Designing a minibinder against a HigA family antitoxin

This site on the HigA family addiction module antitoxin from Xanthocytophaga poses a mixed chemical problem: hydrophobic side chains, exposed loop backbone and charges of both signs share one surface.

Target sequence: MEKEHPMHPGILLKKQLQSANIKAKFVAEKIHVSNSQFGDILNGKRRITPKIALLLEKEFGYRAKEWVRLQADYELELERIEMVNGVNESTL

Starting 89-residue minibinder: SDDELEDRAFELIRKVKNASRQVETADDLEDRREALRQMREEFEESREELEEIIRELRDPELRREMERHLRELERDLERAEREFREASQ

Folding the sequences together gives this model.
């Protein structure tokens, strides 16, 4: 229950790039974002926007709608956890 | 199913994109020539399978999307070939 913190999709993206031996710096350059911004995405600190997802699809073939779905699923799961925790706290 | 066909299609797209990166990152003209030959071969094989996938897709919007990806891959190859010819002058 409490251990089901969802994984930010950027963490999964980082693993897939590492598995394909594609450096984050190269990706950032190809999709025209700063190394800092892309690093934040890969470390789960910044969302994968539809624009970023489309650039990843264009340049690397990572299906954009999959990443948009994963990002939305992540955000929904965080909200569900907050709503459950808020209900539990309210009934104390 | 369209989901399985789409997954297969993107696997093929990634293969061609990976081959394109080998052309872009080749160390010299001889390595680039070989990488370009491999990219062309990969594209032709992937085109055949992508065209089959496109015919089998049931969702017309997915079909149009895959047609766009196929044309993008073709443009990638044409660009790589043009750039190689220019570098070989």
């Amino acid at each position: 229950m409490e251990k089901e913190h969802p994984m930010h999709p950027g963490i999964l993206l980082k693993k897939q790039l590492q598995s394909a031996n594609i450096k984050a710096k190269f990706v950032a350059e190809k999709i025209h974002v700063s190394n800092s911004q892309f690093g934040d995405i890969l470390n789960g600190k910044r969302r994968i926007t539809p624009k970023i997802a489309l650039l990843l699809e264009k340049e690397f073939g990572y299906r954009a709608k999959e990443w948009v779905r994963l990002q939305a699923d992540y955000e929904l799961e965080l909200e569900r956890i907050e709503m459950v925790n808020g209900v539990n706290e309210s009934t104390l | 199913s369209d989901d399985e066909l789409e997954d297969r299609a993107f696997e093929l797209i990634r293969k061609v994109k990976n081959a394109s990166r080998q052309v872009e990152t080749a160390d010299d003209l001889e390595d680039r020539r070989e990488a370009l030959r491999q990219m062309r071969e990969e594209f032709e094989e992937s085109r055949e399978e992508l065209e089959e996938i496109i015919r089998e897709l049931r969702d017309p919007e997915l079909r149009r999307e895959m047609e766009r990806h196929l044309r993008e891959l073709e443009r990638d190859l044409e660009r790589a070939e043009r750039e190689f010819r220019e570098a070989s002058q």

The binder meets the target mainly through helix 1, with helix 3 alongside. All structures and binding effects here are computed estimates that await experimental confirmation. Each mutant is compared with the parent, the best design so far.

The first mutant swaps binder glutamate 6 to arginine and leucine 62 to methionine. Glu6, on helix 1, salt-bridges target Arg63 and Lys65, while Leu62, on helix 3, grazes that lysine. The predicted interface is far less stable. No reliable pose emerges; charge repulsion may contribute, but neither swap is tested alone.

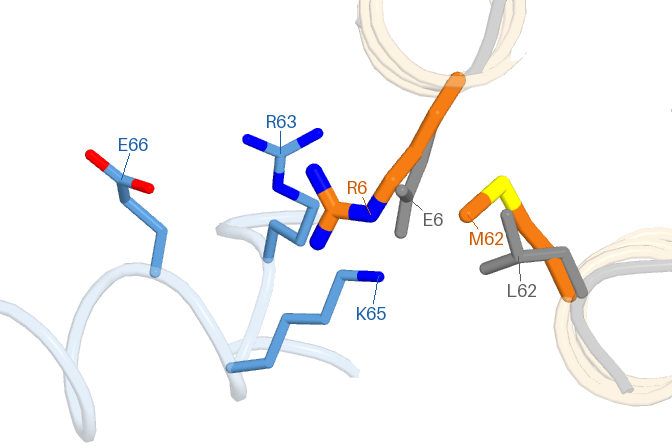
Glutamate 6 to arginine and leucine 62 to methionine, overlaid on the parent's pose, with old side chains gray, new ones orange, and target Arg63, Lys65 and Glu66 blue. In every panel, a dashed line is a polar contact in that particular model; a bond that most other predictions lack is treated as absent in the text.

Phenylalanine 10 to aspartate comes with glutamate 72 to aspartate. On helix 1, Phe10 rests against target Glu57 and Arg63; on helix 3, Glu72 brushes target Lys58. The pair badly hurts predicted binding. The binder finds no clear position, plausibly because a small acid replaces a ring beside an acidic target residue.

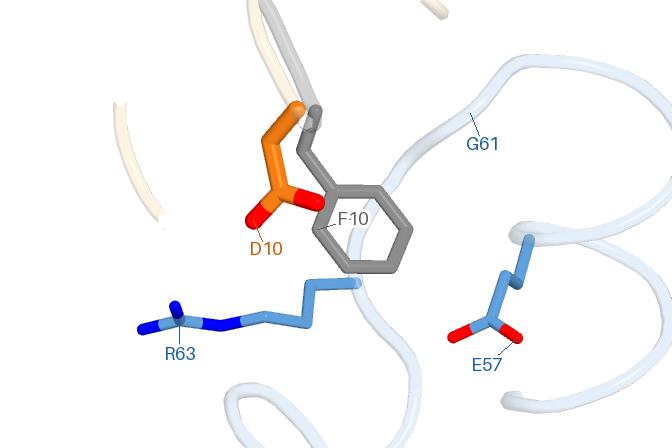
Phenylalanine 10 to aspartate, overlaid near target Glu57, Gly61 and Arg63.

Phenylalanine 10 to tyrosine accompanies arginine 14 to glutamine. A turn along from Phe10, Arg14 lies against target Gly61 and Tyr62 and hydrogen-bonds the glycine's backbone. The complex is expected to form less readily. Gln14 keeps those contacts and Tyr10 adds a hydrogen bond to target Glu57, so the contacts do not explain the loss.

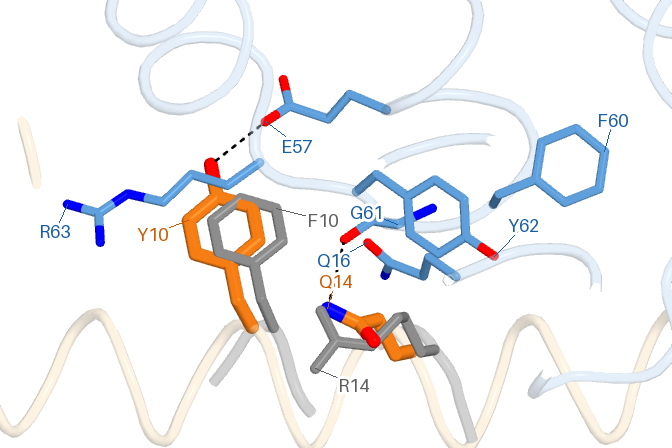
Phenylalanine 10 to tyrosine and arginine 14 to glutamine, near target Glu57, Gly61, Tyr62 and Arg63.

Next come glutamine 22 to asparagine and histidine 69 to arginine. Gln22, on helix 1, has no lasting contact, while His69, on helix 3, hydrogen-bonds target Glu57. The modelled interface is about as stable as before, and the parent stays. Salt bridges from binder Arg69 to target Glu57 and binder Asp3 to target Arg63 bring no evident net gain.

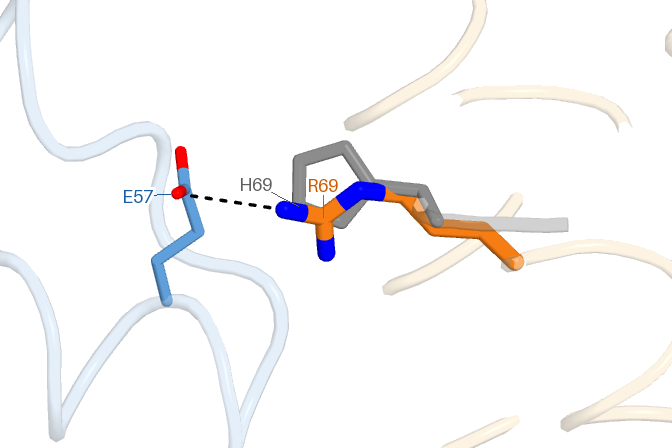
Histidine 69 to arginine, beside target Glu57.

Glutamate 6 to lysine and glutamate 72 to glutamine replace the acid bridging target Arg63 and Lys65 and the one grazing target Lys58. Together they leave predicted binding about level and are not kept. Lys6 pairs with target Glu66, and target Arg63 trades binder Asp7 for binder Glu65. This rearrangement may compensate, suggesting that position 6 can tolerate a positive charge.

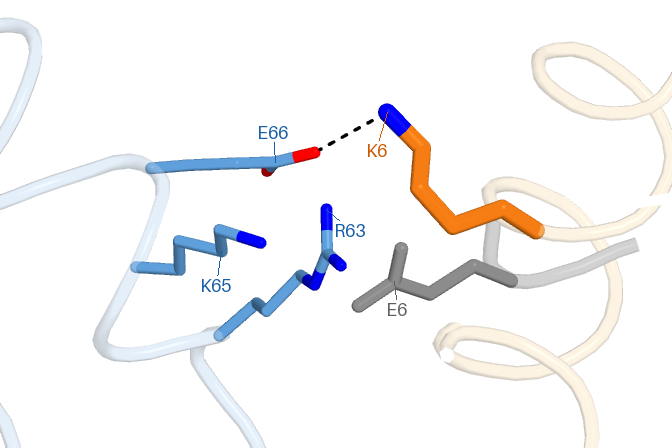
Glutamate 6 to lysine, near target Arg63, Lys65 and Glu66.

Glutamate 6 to arginine and leucine 62 to tyrosine change two neighbours of target Lys65. The complex is predicted to form far less readily, with no dependable pose. Since lysine is tolerated at position 6, arginine's shape or the loss of binder Leu62 may matter more than charge alone.

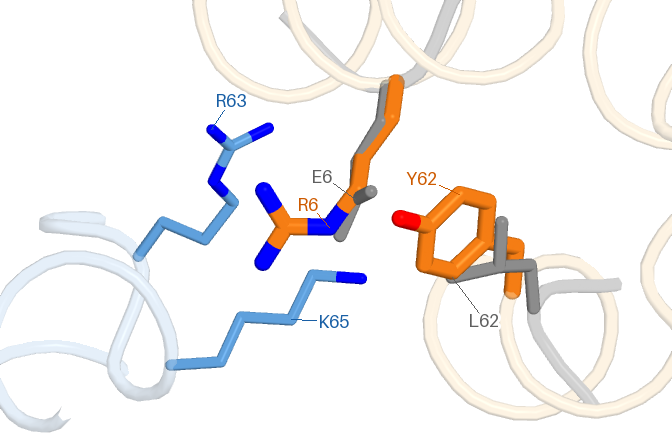
Glutamate 6 to arginine and leucine 62 to tyrosine, overlaid near target Arg63 and Lys65.

On helix 1, asparagine 18 to isoleucine joins arginine 21 to valine. Asn18 has no steady partner, and Arg21 lies on target Ile22, Phe26 and Phe60. The computed interface is far more stable, and this mutant becomes the parent. Ile18 reaches target Ala20, Val21 keeps the arginine's partners, and binder Glu24 and Asp3 gain contacts with target Phe26 and Arg63, respectively. Nonpolar side chains probably cover this greasy patch without the cost of burying a charge, though the credit cannot be divided.

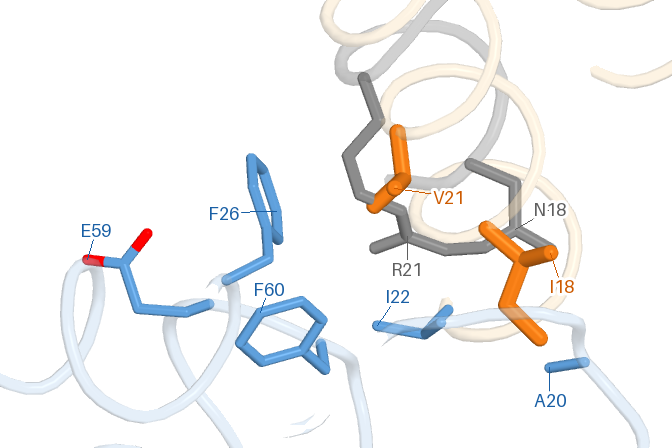
Asparagine 18 to isoleucine and arginine 21 to valine, near target Ala20, Ile22, Phe26 and Phe60.

Phenylalanine 10 to serine and arginine 14 to leucine alter residues that together cover target Glu57, Gly61, Tyr62 and Arg63. Predicted binding suffers greatly. No convincing pose remains, perhaps because serine lacks the ring's bulk and leucine's side chain cannot hydrogen-bond to the loop.

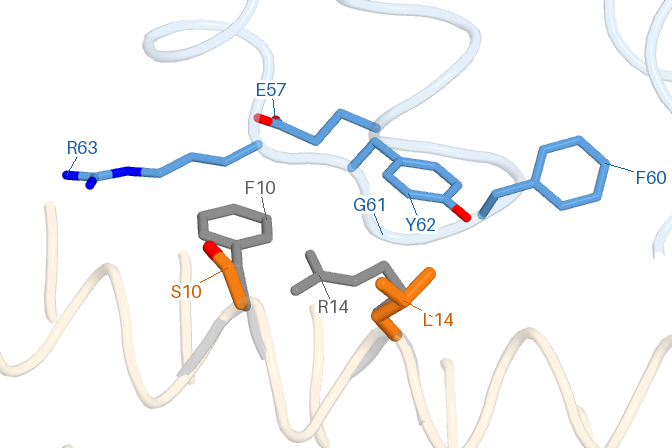
Phenylalanine 10 to serine and arginine 14 to leucine, overlaid near target Glu57, Gly61, Tyr62 and Arg63.

Glutamine 22 to histidine is paired with histidine 69 to lysine. In this parent, Gln22 only skims target Ala20 and Asn21, and His69 skims target Glu57. The complex is expected to form more readily, and both swaps are carried forward. His22 hydrogen-bonds the backbone of target Ala20, and Lys69 salt-bridges target Glu57. Either may help, although the earlier mutant with an Arg69 bridge shows no gain.

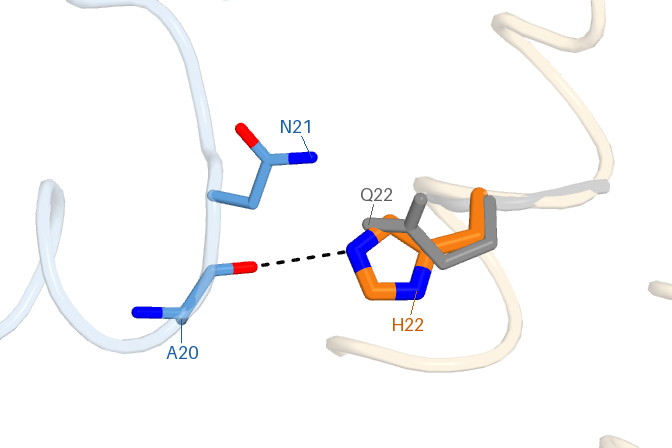
Glutamine 22 to histidine, beside target Ala20 and Asn21.

Phenylalanine 10 to arginine and arginine 14 to glutamine replace the ring on target Glu57 and Arg63 and the hydrogen-bond donor to target Gly61. The modelled interface is much less stable. Arg10 pairs with target Glu57 but sits close to the like-charged Arg63, which probably repels it. The bond to Gly61 and the salt bridges from binder Asp3 also disappear.

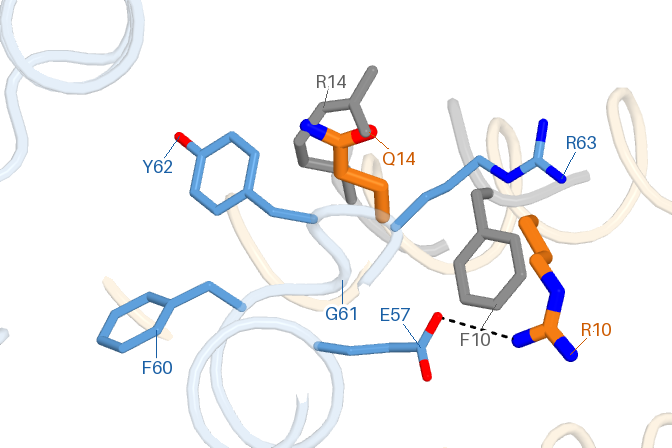
Phenylalanine 10 to arginine and arginine 14 to glutamine, near target Glu57, Gly61, Tyr62 and Arg63.

Lysine 17 to glutamine comes with glutamate 24 to arginine, both on helix 1. Lys17 hydrogen-bonds the backbone of target Lys58 and touches target Phe60; Glu24 touches target Phe26 and salt-bridges target Lys30. The swaps severely hurt computed binding. The binder cannot be placed reliably, possibly because both polar anchors are disturbed.

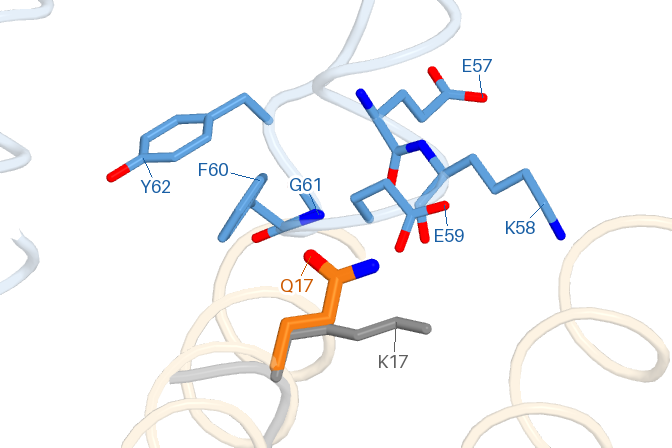
Lysine 17 to glutamine, overlaid near target Lys58 and Phe60.

Glutamate 6 to asparagine and phenylalanine 10 to glutamate change two residues pressed against target Arg63. The complex is predicted to form much less readily. Without a trustworthy pose the cause is uncertain, but losing the ring and placing an acid near target Glu57 are likely liabilities.

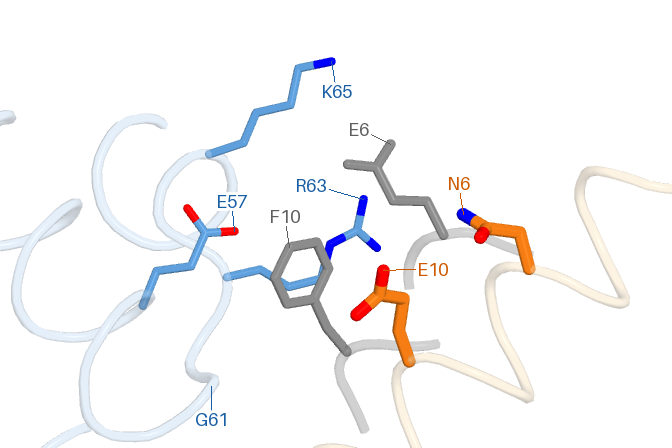
Glutamate 6 to asparagine and phenylalanine 10 to glutamate, near target Glu57, Arg63 and Lys65.

Phenylalanine 10 to leucine and histidine 22 to asparagine alter the packing against target Glu57 and Arg63 and the bond to target Ala20. The predicted interface is far less stable. The binder shifts to another pose, where Leu10 has no lasting contact and Asn22 bonds to the backbone of target Gly61 and Arg63. Hydrophobicity alone may be insufficient at position 10.

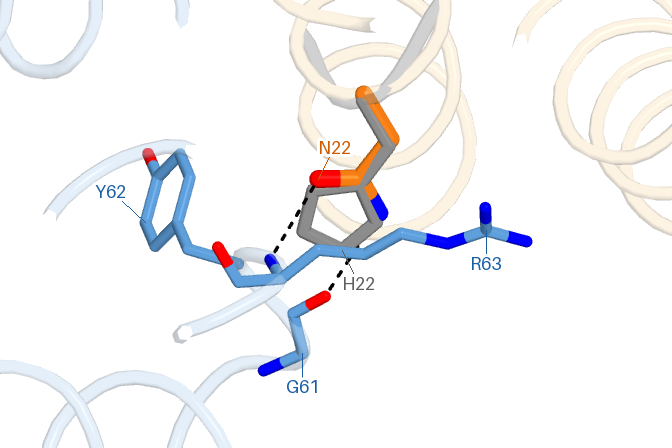
Histidine 22 to asparagine near target Gly61, Tyr62 and Arg63, with the parent overlaid on the mutant's pose.

Lysine 17 to arginine accompanies glutamate 65 to isoleucine. Lys17 bonds to the backbone of target Lys58, while Glu65, on helix 3, sits near the like-charged target Glu57. The pair hurts predicted binding. Ile65 makes no steady contact, and Arg17 still touches target Phe60 but loses the backbone bond, which may outweigh any relief from repulsion.

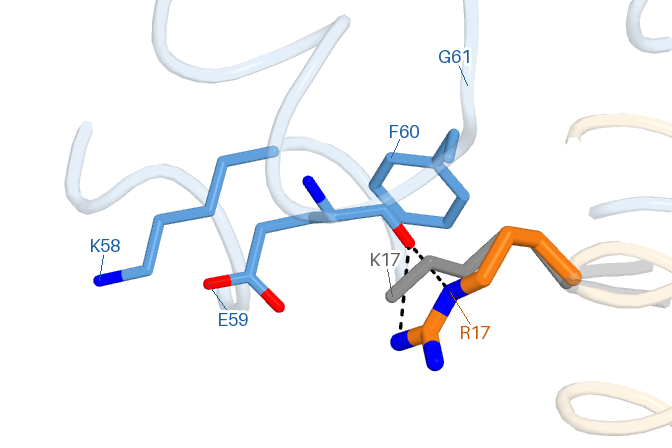
Lysine 17 to arginine, near target Lys58 and Phe60.

Aspartate 7 to glutamate joins phenylalanine 10 to arginine on helix 1. Asp7 salt-bridges target Arg63, against which Phe10 rests. The complex is expected to form far less readily. No clear pose appears, consistent with a need for the ring, though the longer acid could contribute.

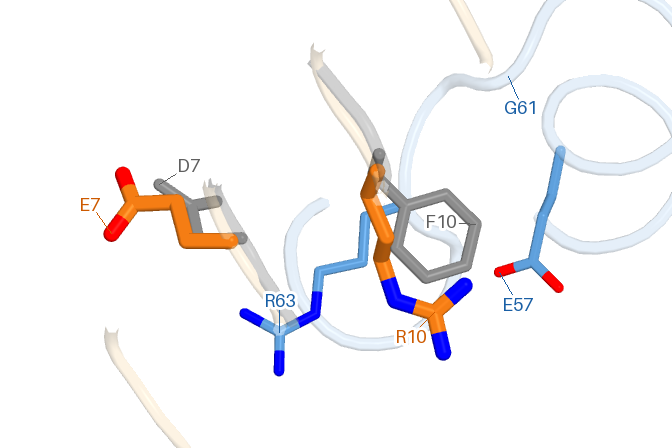
Aspartate 7 to glutamate and phenylalanine 10 to arginine, overlaid near target Glu57, Gly61 and Arg63.

Isoleucine 13 to valine and lysine 17 to glycine shorten helix 1 residues that, respectively, graze target Gly61 and engage target Lys58 and Phe60. The computed interface is much less stable. Val13 keeps its light touch, but Gly17 has no steady partner and binder Arg14 loses its bond to target Gly61. Besides removing an anchor, glycine may loosen the helix.

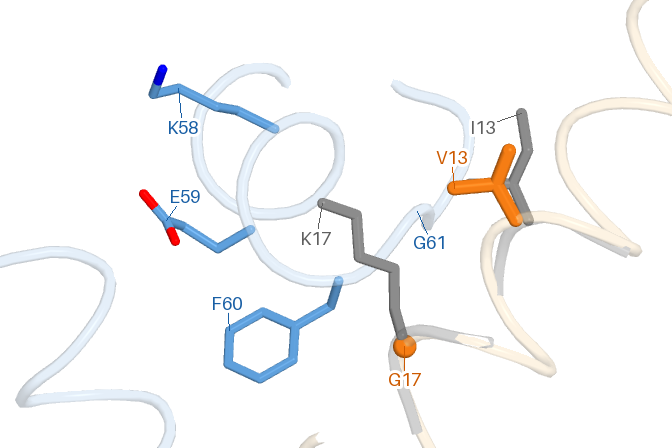
Isoleucine 13 to valine and lysine 17 to glycine, near target Lys58, Phe60 and Gly61.

Glutamate 24 to arginine and glutamate 65 to glutamine replace the acid on target Phe26 and Lys30 and the one near target Glu57. Predicted binding falls sharply. Gln65 has no lasting contact, while Arg24 leaves target Phe26 and faces target Lys30, probably turning attraction into repulsion.

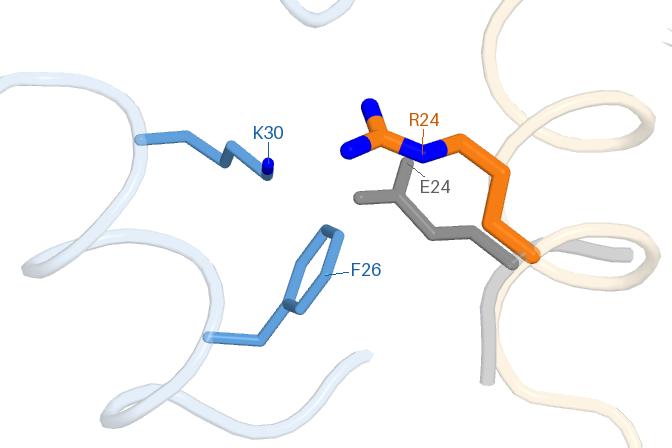
Glutamate 24 to arginine, beside target Phe26 and Lys30.

The best design overall carries asparagine 18 to isoleucine, arginine 21 to valine, glutamine 22 to histidine and histidine 69 to lysine. It is predicted to bind far better than the start, with a confidently modelled interface.

Final sequence: SDDELEDRAFELIRKVKIASVHVETADDLEDRREALRQMREEFEESREELEEIIRELRDPELRREMERKLRELERDLERAEREFREASQ

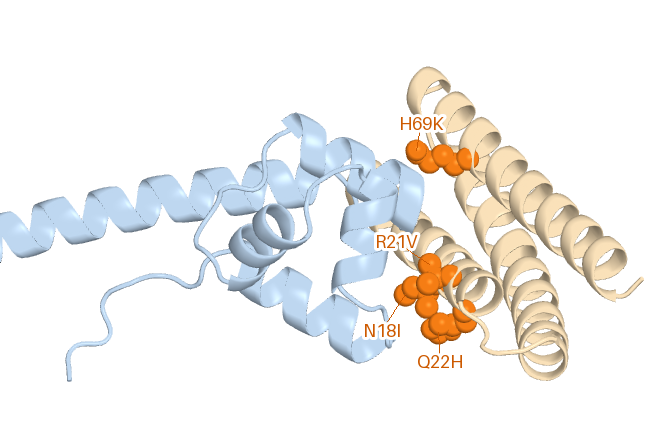
The final complex, with the target pale blue, the binder pale orange and side chains that differ from the start as orange spheres.

The predictions favor an interface carried by helix 1, although paired swaps make each position's role an inference. They favor nonpolar side chains at binder positions 18 and 21, against target Ala20, Ile22, Phe26 and Phe60, and phenylalanine at position 10, against target Glu57 and Arg63. Binder Arg14, Lys17 and His22 supply hydrogen bonds to the target's backbone. Around them, binder acids at 3, 6 and 7 meet the target's Arg63 and Lys65 patch, Glu24 meets target Lys30, and Lys69 on helix 3 meets target Glu57.

The same predictions argue against replacing binder Phe10, Arg14 or Lys17, since every mutant that does so fares worse, and against arginine at position 24. Arginine at position 6 combined with a change to binder Leu62 is also best avoided.